Mutating a minibinder against a bacterial hydrogenase maturation protease

Target sequence: MRQLVIGWGNPLAGDDGIGPRAADIISNRVPADVSVLAGSYSGLRLVESMRGYDRVIIADIRIDEADTTLRTDVIHPHELEAPTRCLRHDGSLVEFLRVFRVLNDLELPTEVVLVTAPVPAPSDWRDGLSTAGERAAQRLADAVVHQLEVTAVV

Starting binder, 88 residues: DRERILRIMEDFLEVVAERARENPDVAYELRRLIRLLRKLKRIYADNPDSDDDEIKRTLRGIVRMFDDALGGGADREIVDEFFDRLDR

A model of the two together, with the target as the first chain:
Amino acid sequence: MRQLVIGWGNPLAGDDGIGPRAADIISNRVPADVSVLAGSYSGLRLVESMRGYDRVIIADIRIDEADTTLRTDVIHPHELEAPTRCLRHDGSLVEFLRVFRVLNDLELPTEVVLVTAPVPAPSDWRDGLSTAGERAAQRLADAVVHQLEVTAVV
Amino acid sequence: DRERILRIMEDFLEVVAERARENPDVAYELRRLIRLLRKLKRIYADNPDSDDDEIKRTLRGIVRMFDDALGGGADREIVDEFFDRLDR
């Protein structure tokens, strides 16, 4: 099984860098056959990064002041029936996965796992991660490594 | 009317190809757009039971992937004309 981890976010934009920071932590803790990428990919480039992998795990944030738990959401690109929105921004990931499903792109992964850490709405700009942001990156990295290990038992 | 939709798609492909020849700075992206549009056209042509609404929705998704390459005012009119024709 070929697995890819994507730390999704902008490392130059404060706590929007939590995903990329988690990817850096993960890259030190995974076997060489697990690929790890980080960046603020969007649209076509994000979907193209996934091609050739069986399973993709995305480490990201979500704006959520009420639910402080990490969330895991699973997308099955080959089983999408209708447009759905399940990510931050305008939901372009699901839309573009659906486009490539219609195009019968057999290089798409069978599973995309989104692991999201909650952050409050930012009130002030920060240079680098906040203390809470660094803790969130550690929690997110632990959850992603766990997801990788659950699949490796099979 | 499958034949009508296929002709409209072919007309749009020609317009995008001409724009790619005239605009070197976006030509790479427009050729990628053309490749995806041709693939969808072939799938649609080869599958007589295809859902026309799904095909039109997929066309909008493909065009949206290339919004940066199709960002100018004249390009918006070309895209709008294409979808107006598809809808009647």
């Amino acid at each position: 099984m070929r697995q890819l981890v994507i730390g999704w976010g902008n490392p130059l934009a404060g706590d929007d860098g939590i995903g990329p920071r988690a990817a850096d932590i993960i890259s030190n803790r995974v076997p060489a056959d697990v690929s790890v990428l980080a960046g603020s990919y969007s649209g076509l480039r994000l979907v193209e990064s996934m091609r050739g992998y069986d399973r993709v795990i995305i480490a990201d944030i979500r704006i959520d002041e009420a639910d402080t738990t990490l969330r895991t959401d699973v997308i099955h690109p080959h089983e999408l029936e209708a447009p759905t929105r399940c990510l931050r921004h305008d939901g372009s990931l699901v839309e573009f996965l659906r486009v490539f499903r219609v195009l019968n792109d057999l290089e798409l992964p069978t599973e995309v796992v989104l692991v999201t850490a909650p952050v409050p709405a930012p009130s002030d700009w920060r240079d680098g991660l906040s203390t809470a942001g660094e803790r969130a990156a550690q929690r997110l990295a632990d959850a992603v490594v766990h997801q990788l290990e659950v699949t490796a038992v099979v | 009317d499958r034949e009508r939709i296929l002709r409209i798609m072919e007309d749009f492909l020609e317009v995008v190809a001409e724009r790619a020849r005239e605009n070197p700075d976006v030509a790479y992206e427009l050729r990628r757009l053309i490749r995806l549009l041709r693939k969808l056209k072939r799938i649609y042509a080869d599958n007589p039971d295809s859902d026309d609404d799904e095909i039109k929705r997929t066309l909008r998704g493909i065009v949206r992937m290339f919004d940066d390459a199709l960002g100018g005012g004249a390009d918006r009119e070309i895209v709008d004309e294409f979808f107006d024709r598809l809808d009647r």

All structures and binding changes here are computed predictions, not measurements.

Problem 1. Is there any predicted binding benefit from M65D?

Solution. None; it is a large liability. In the starting design, our running best, M65 on the binder's helix 3 rests against target F96, V99 and F100. The variant has no reliable docking position, probably because a short, charged aspartate suits this hydrophobic patch poorly.

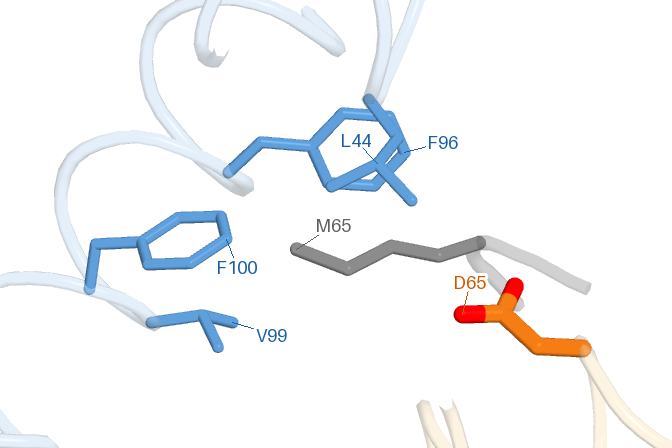
M65D overlaid on the earlier pose near target F96, V99 and F100, with the old side chain gray, the new one orange and target residues blue. Here and below, any dashes link polar atoms that lie close in one sampled model; the text goes by what most predictions agree on, which may be fewer bonds.

Problem 2. How does predicted binding shift, if at all, with T58Y?

Solution. It shifts far downward. Binder T58, also on helix 3, sits against target V99 and V102. With tyrosine, no convincing complex emerges, which suggests that the ring needs more room than the valines leave.

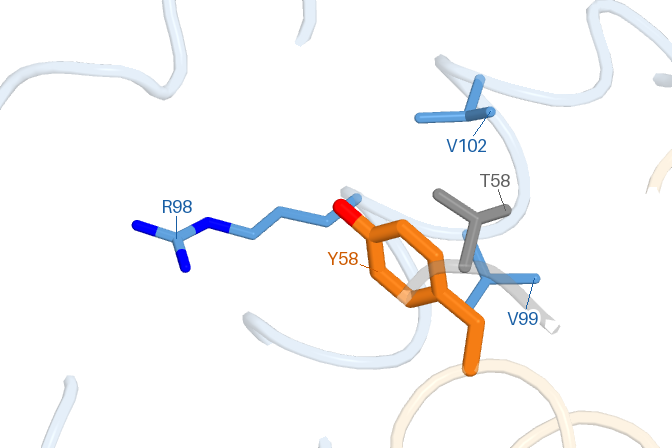
T58Y beside target R98, V99 and V102.

Problem 3. Is predicted binding better after T58K, or not?

Solution. It is much worse, and the binder's placement is again uncertain. Lysine brings length and charge to the two target valines. Both replacements outsize threonine, so this position may need a compact side chain.

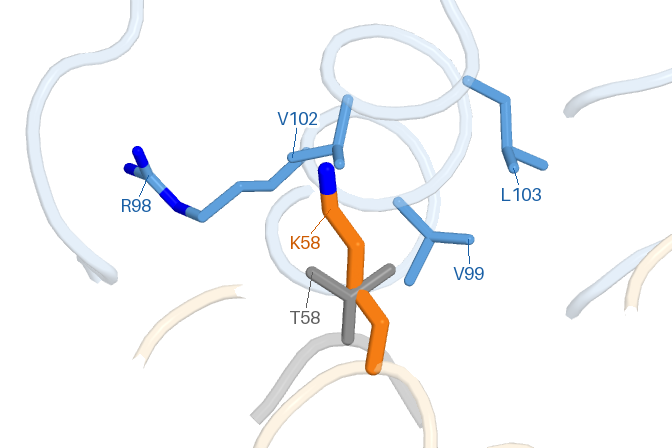
T58K overlaid on the earlier pose near target R98, V99, V102 and L103.

Problem 4. How does E54Y compare with the running best in predicted affinity?

Solution. It falls far short. Binder E54, on helix 3, lies against target V102. Tyrosine might seem a good partner for valine, yet no dependable binding arrangement results. Either the added bulk or the lost charge could be responsible.

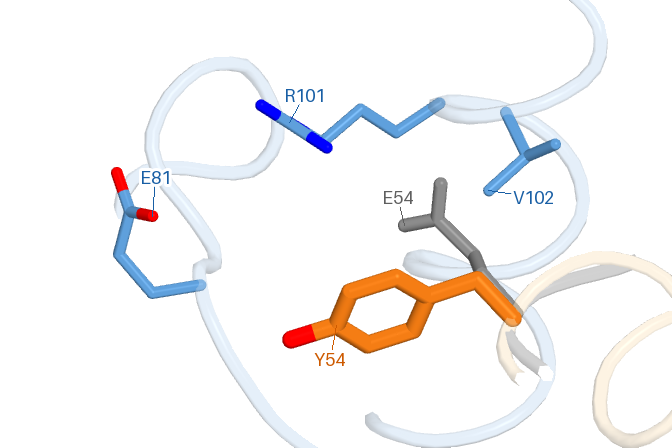
E54Y overlaid on the earlier pose near target E81, R101 and V102.

Problem 5. What happens to predicted affinity when R32Y is introduced?

Solution. Affinity falls. On the binder's helix 2, R32 leans on target L44 and forms a salt bridge with target E48. Tyrosine touches and hydrogen-bonds to E48, and binder L36 gains contact with target F100. These gains apparently fail to repay the loss of the charge pair and the L44 contact.

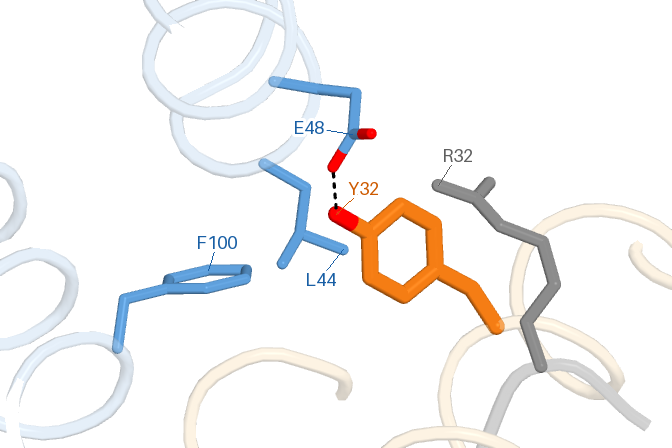
R32Y with target L44, E48 and F100.

Problem 6. In which direction does M65Y push predicted binding?

Solution. Sharply downward, leaving no trustworthy docked structure. An aromatic ring might look suited to target F96 and F100, but tyrosine is rigid and has a polar tip. Flexible, nonpolar methionine probably fits between those rings and V99 more easily.

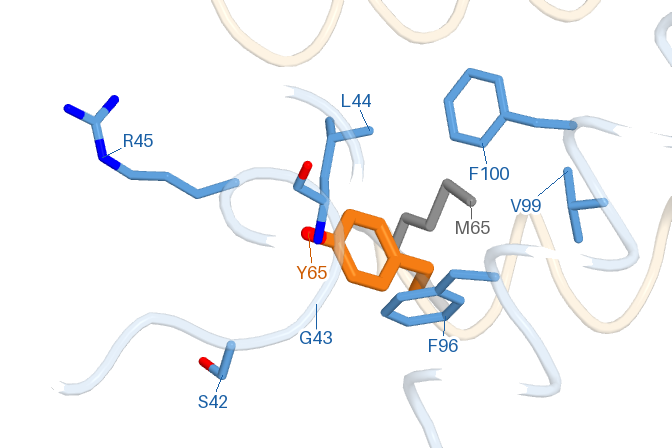
M65Y overlaid on the earlier pose near target L44, F96, V99 and F100.

Problem 7. Does M65R bring any predicted benefit?

Solution. No, it carries a heavy cost, and the model cannot place the binder with confidence. Arginine is long and flexible like methionine, but brings a charge to the hydrophobic patch. Taken with aspartate and tyrosine, it suggests that this site needs a fully nonpolar side chain.

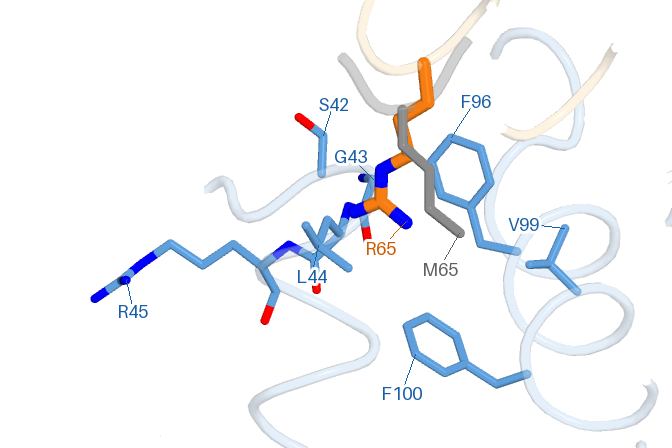
M65R overlaid on the earlier pose near target R45, F96, V99 and F100.

Problem 8. Does predicted binding shift with E54Q?

Solution. It shifts steeply downward, with no settled binding position. Glutamine has nearly the shape of glutamate, so the contact with target V102 does not explain the drop. Lost negative charge, shared with E54Y, is the likelier cause.

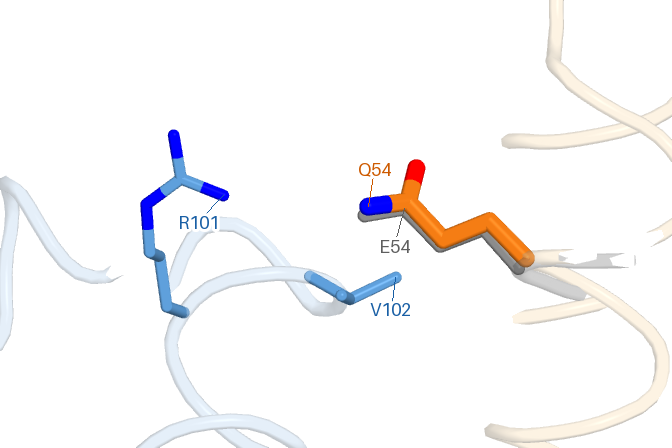
E54Q overlaid on the earlier pose near target R101 and V102.

Problem 9. Is binding predicted to be better after R60I?

Solution. Yes, much better. Binder R60, on helix 3, has no consistent target contact, and isoleucine only grazes target E95. However, the binder shifts on the target. Its Y28 now lies against target R45 and E48, hydrogen-bonding to the latter, while binder E54 loses its packing against target V102 and binder F66 leaves target L44.

The gain may come from this repositioning, perhaps eased by removing a positive charge near an arginine-rich stretch of the target. R60I is carried forward as the running best.

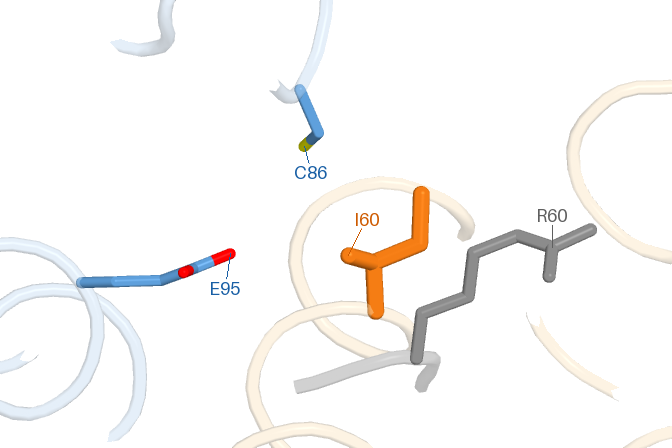
R60I with target C86 and E95.

Problem 10. How does the predicted affinity of Y28R compare with that of the running best?

Solution. It matches closely. On binder helix 2, arginine keeps none of tyrosine's steady contacts with target R45 and E48. Target L44 gains contact with binder E29 and loses it with binder M65. The new Y28 contacts therefore seem unlikely to explain the R60I gain alone. Tyrosine stays.

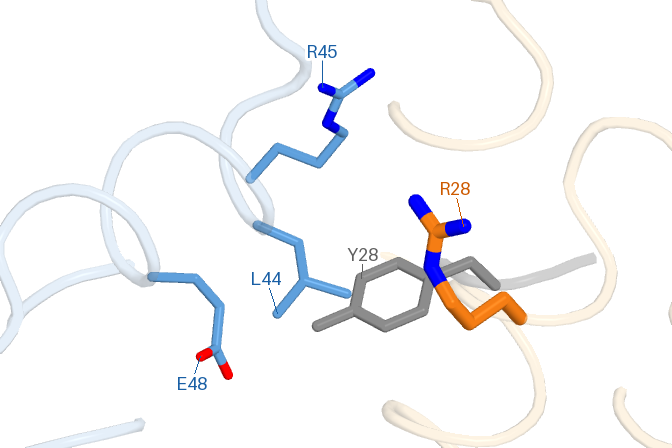
Y28R near target L44, R45 and E48.

Problem 11. What does introducing E54F do to predicted affinity?

Solution. Affinity falls a long way, and the docking becomes unreliable. In the running best, binder E54 forms a salt bridge with target R98, which phenylalanine cannot make. Tyrosine, glutamine and phenylalanine all remove the charge, pointing to a need for an acidic residue here.

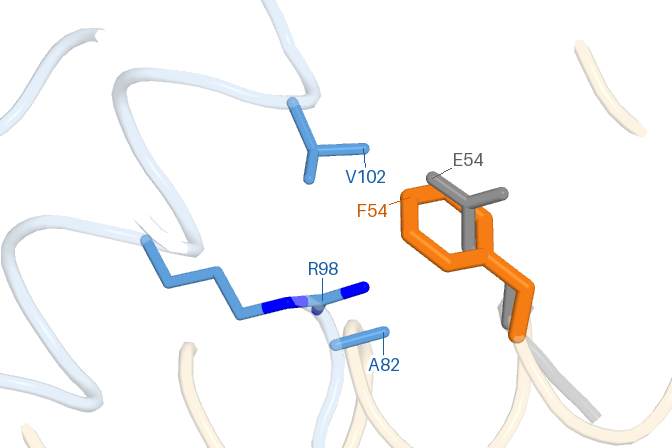
E54F overlaid on the earlier pose near target A82, R98 and V102.

Problem 12. Which way does R64H push predicted binding?

Solution. Upward. Binder R64, on helix 3, hydrogen-bonds to the backbone of target L87 and meets target E95 through packing and a salt bridge. Histidine hydrogen-bonds to E95 and the backbone of target H89, and nestles against target H89, G91 and E95. A compact, polar ring seems to fit this loop well enough to outweigh the lost salt bridge. The running best becomes R60I/R64H.

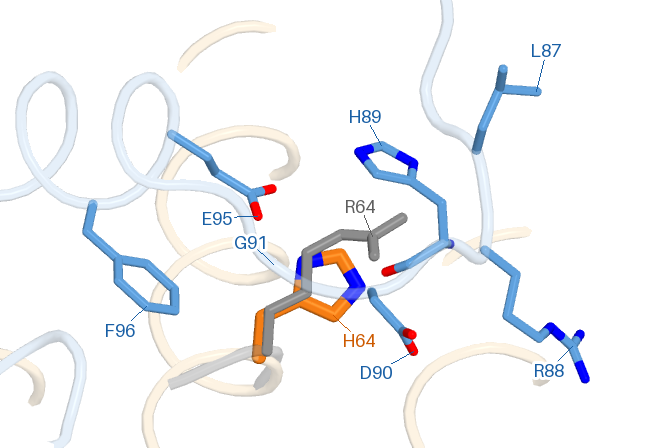
R64H with target L87, H89, G91 and E95.

Problem 13. Is any binding benefit predicted from L40N?

Solution. None; the penalty is large. Binder L40, on helix 2, presses against target L103. With asparagine, no credible complex is found. The polar amide probably spoils the leucine pairing and may also weaken the binder's own helix packing.

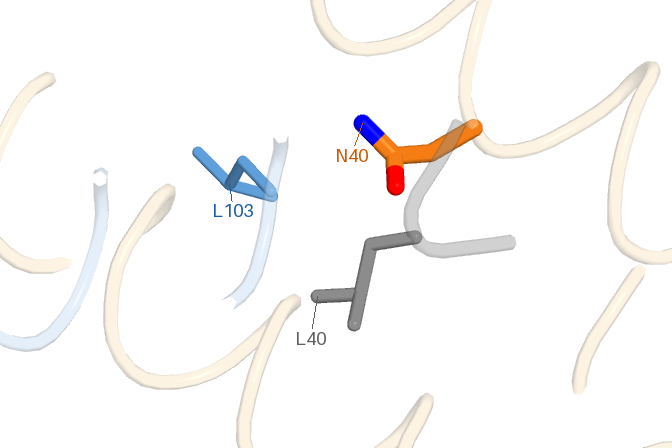
L40N beside target L103.

Problem 14. How does predicted binding shift, if at all, when Y28R is added to R60I/R64H?

Solution. It barely shifts. Binder position 28 again gives up its contacts with target R45 and E48. Binder E29 trades a salt bridge with target R45 for a hydrogen bond to target S42 and contact with target L44, while binder K39 pairs with target D105. These contacts may compensate, but Y28R is not kept.

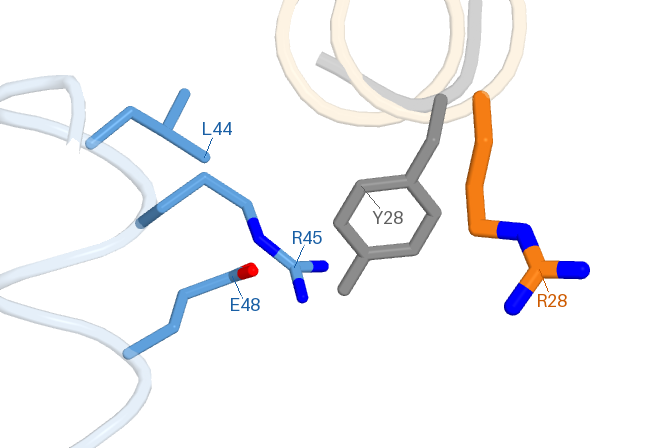
Y28R with target L44, R45 and E48.

Problem 15. Is predicted binding better after I43A, or not?

Solution. Not better; essentially unchanged. Binder I43, on helix 2, only brushes target L103, so alanine seemingly gives up little by losing that touch. Elsewhere, binder K39 forms a salt bridge with target D105 and binder I62 meets target V99. The running best retains isoleucine.

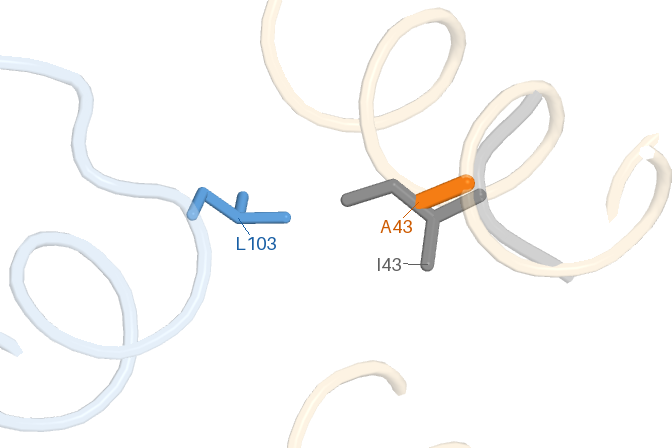
I43A near target L103.

Problem 16. How does R57E compare with the running best in predicted affinity?

Solution. They are about level. Binder R57, on helix 3, lies along target A82 and P83, close to the like charge of target R98. Glutamate removes that repulsion but touches only P83, and the two effects may cancel. Arginine remains.

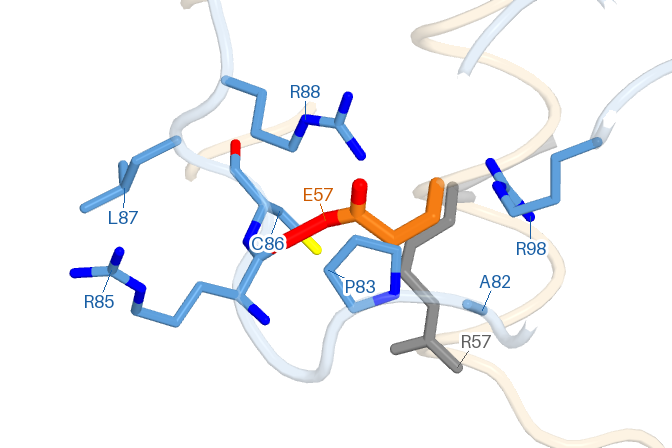
R57E with target A82, P83 and R98.

Problem 17. What happens to predicted affinity when L86V is introduced?

Solution. Affinity rises. Neither leucine nor valine at this site on binder helix 4 makes steady target contact, so the effect is presumably indirect. Binder H64 gains hydrogen bonds to the backbone of target L87 and R88 while leaving target G91, and binder D80 forms a salt bridge with target R88. The smaller side chain may let the helices settle differently against this loop. L86V is kept.

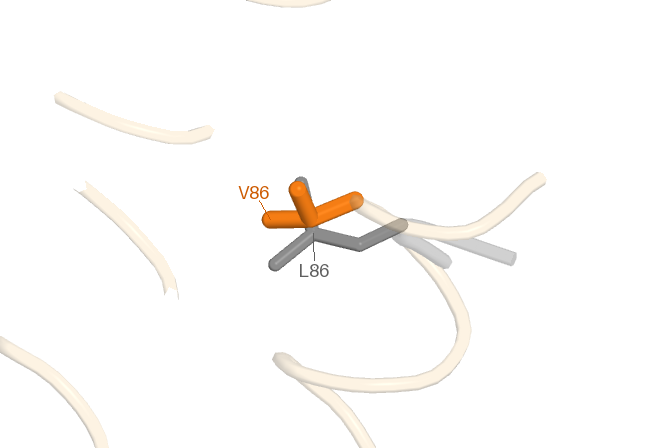
L86V, with no target residue close enough to be drawn.

The best design overall is R60I/R64H/L86V, with a confidently modelled interface and far better predicted binding than the start.

Final sequence: DRERILRIMEDFLEVVAERARENPDVAYELRRLIRLLRKLKRIYADNPDSDDDEIKRTLIGIVHMFDDALGGGADREIVDEFFDRVDR

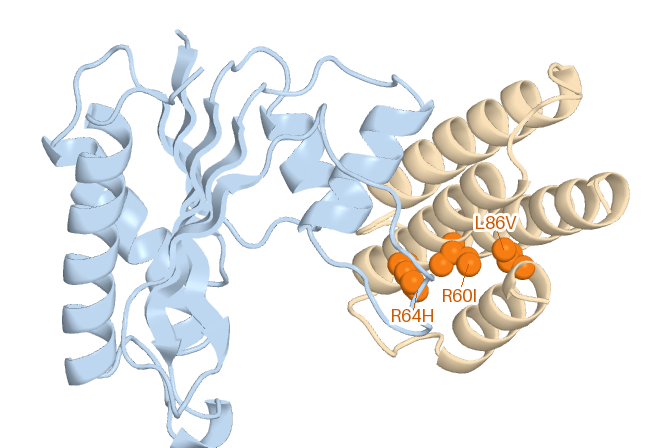
The final complex, with the target pale blue, the binder pale orange and the changed side chains as orange spheres.

The predictions favor a binder that covers the target's hydrophobic patch with well-fitted side chains: flexible, nonpolar M65 against target F96, V99 and F100, compact T58 against target V99, and nonpolar L40 against target L103. Around the patch, they favor an acid at binder position 54 for target R98, arginine at 32 for target E48, and histidine at 64 for target E95 and the loop backbone at L87 and R88. Isoleucine at 60, which ends up against target C86, and valine at 86 seem to help mainly through how the binder sits. Binder positions 28, 43 and 57 tolerate the replacements tried.

The changes to avoid, on these predictions, are polar or charged groups at binder positions 40 and 65, large side chains at 58, and loss of charge at 32 or 54.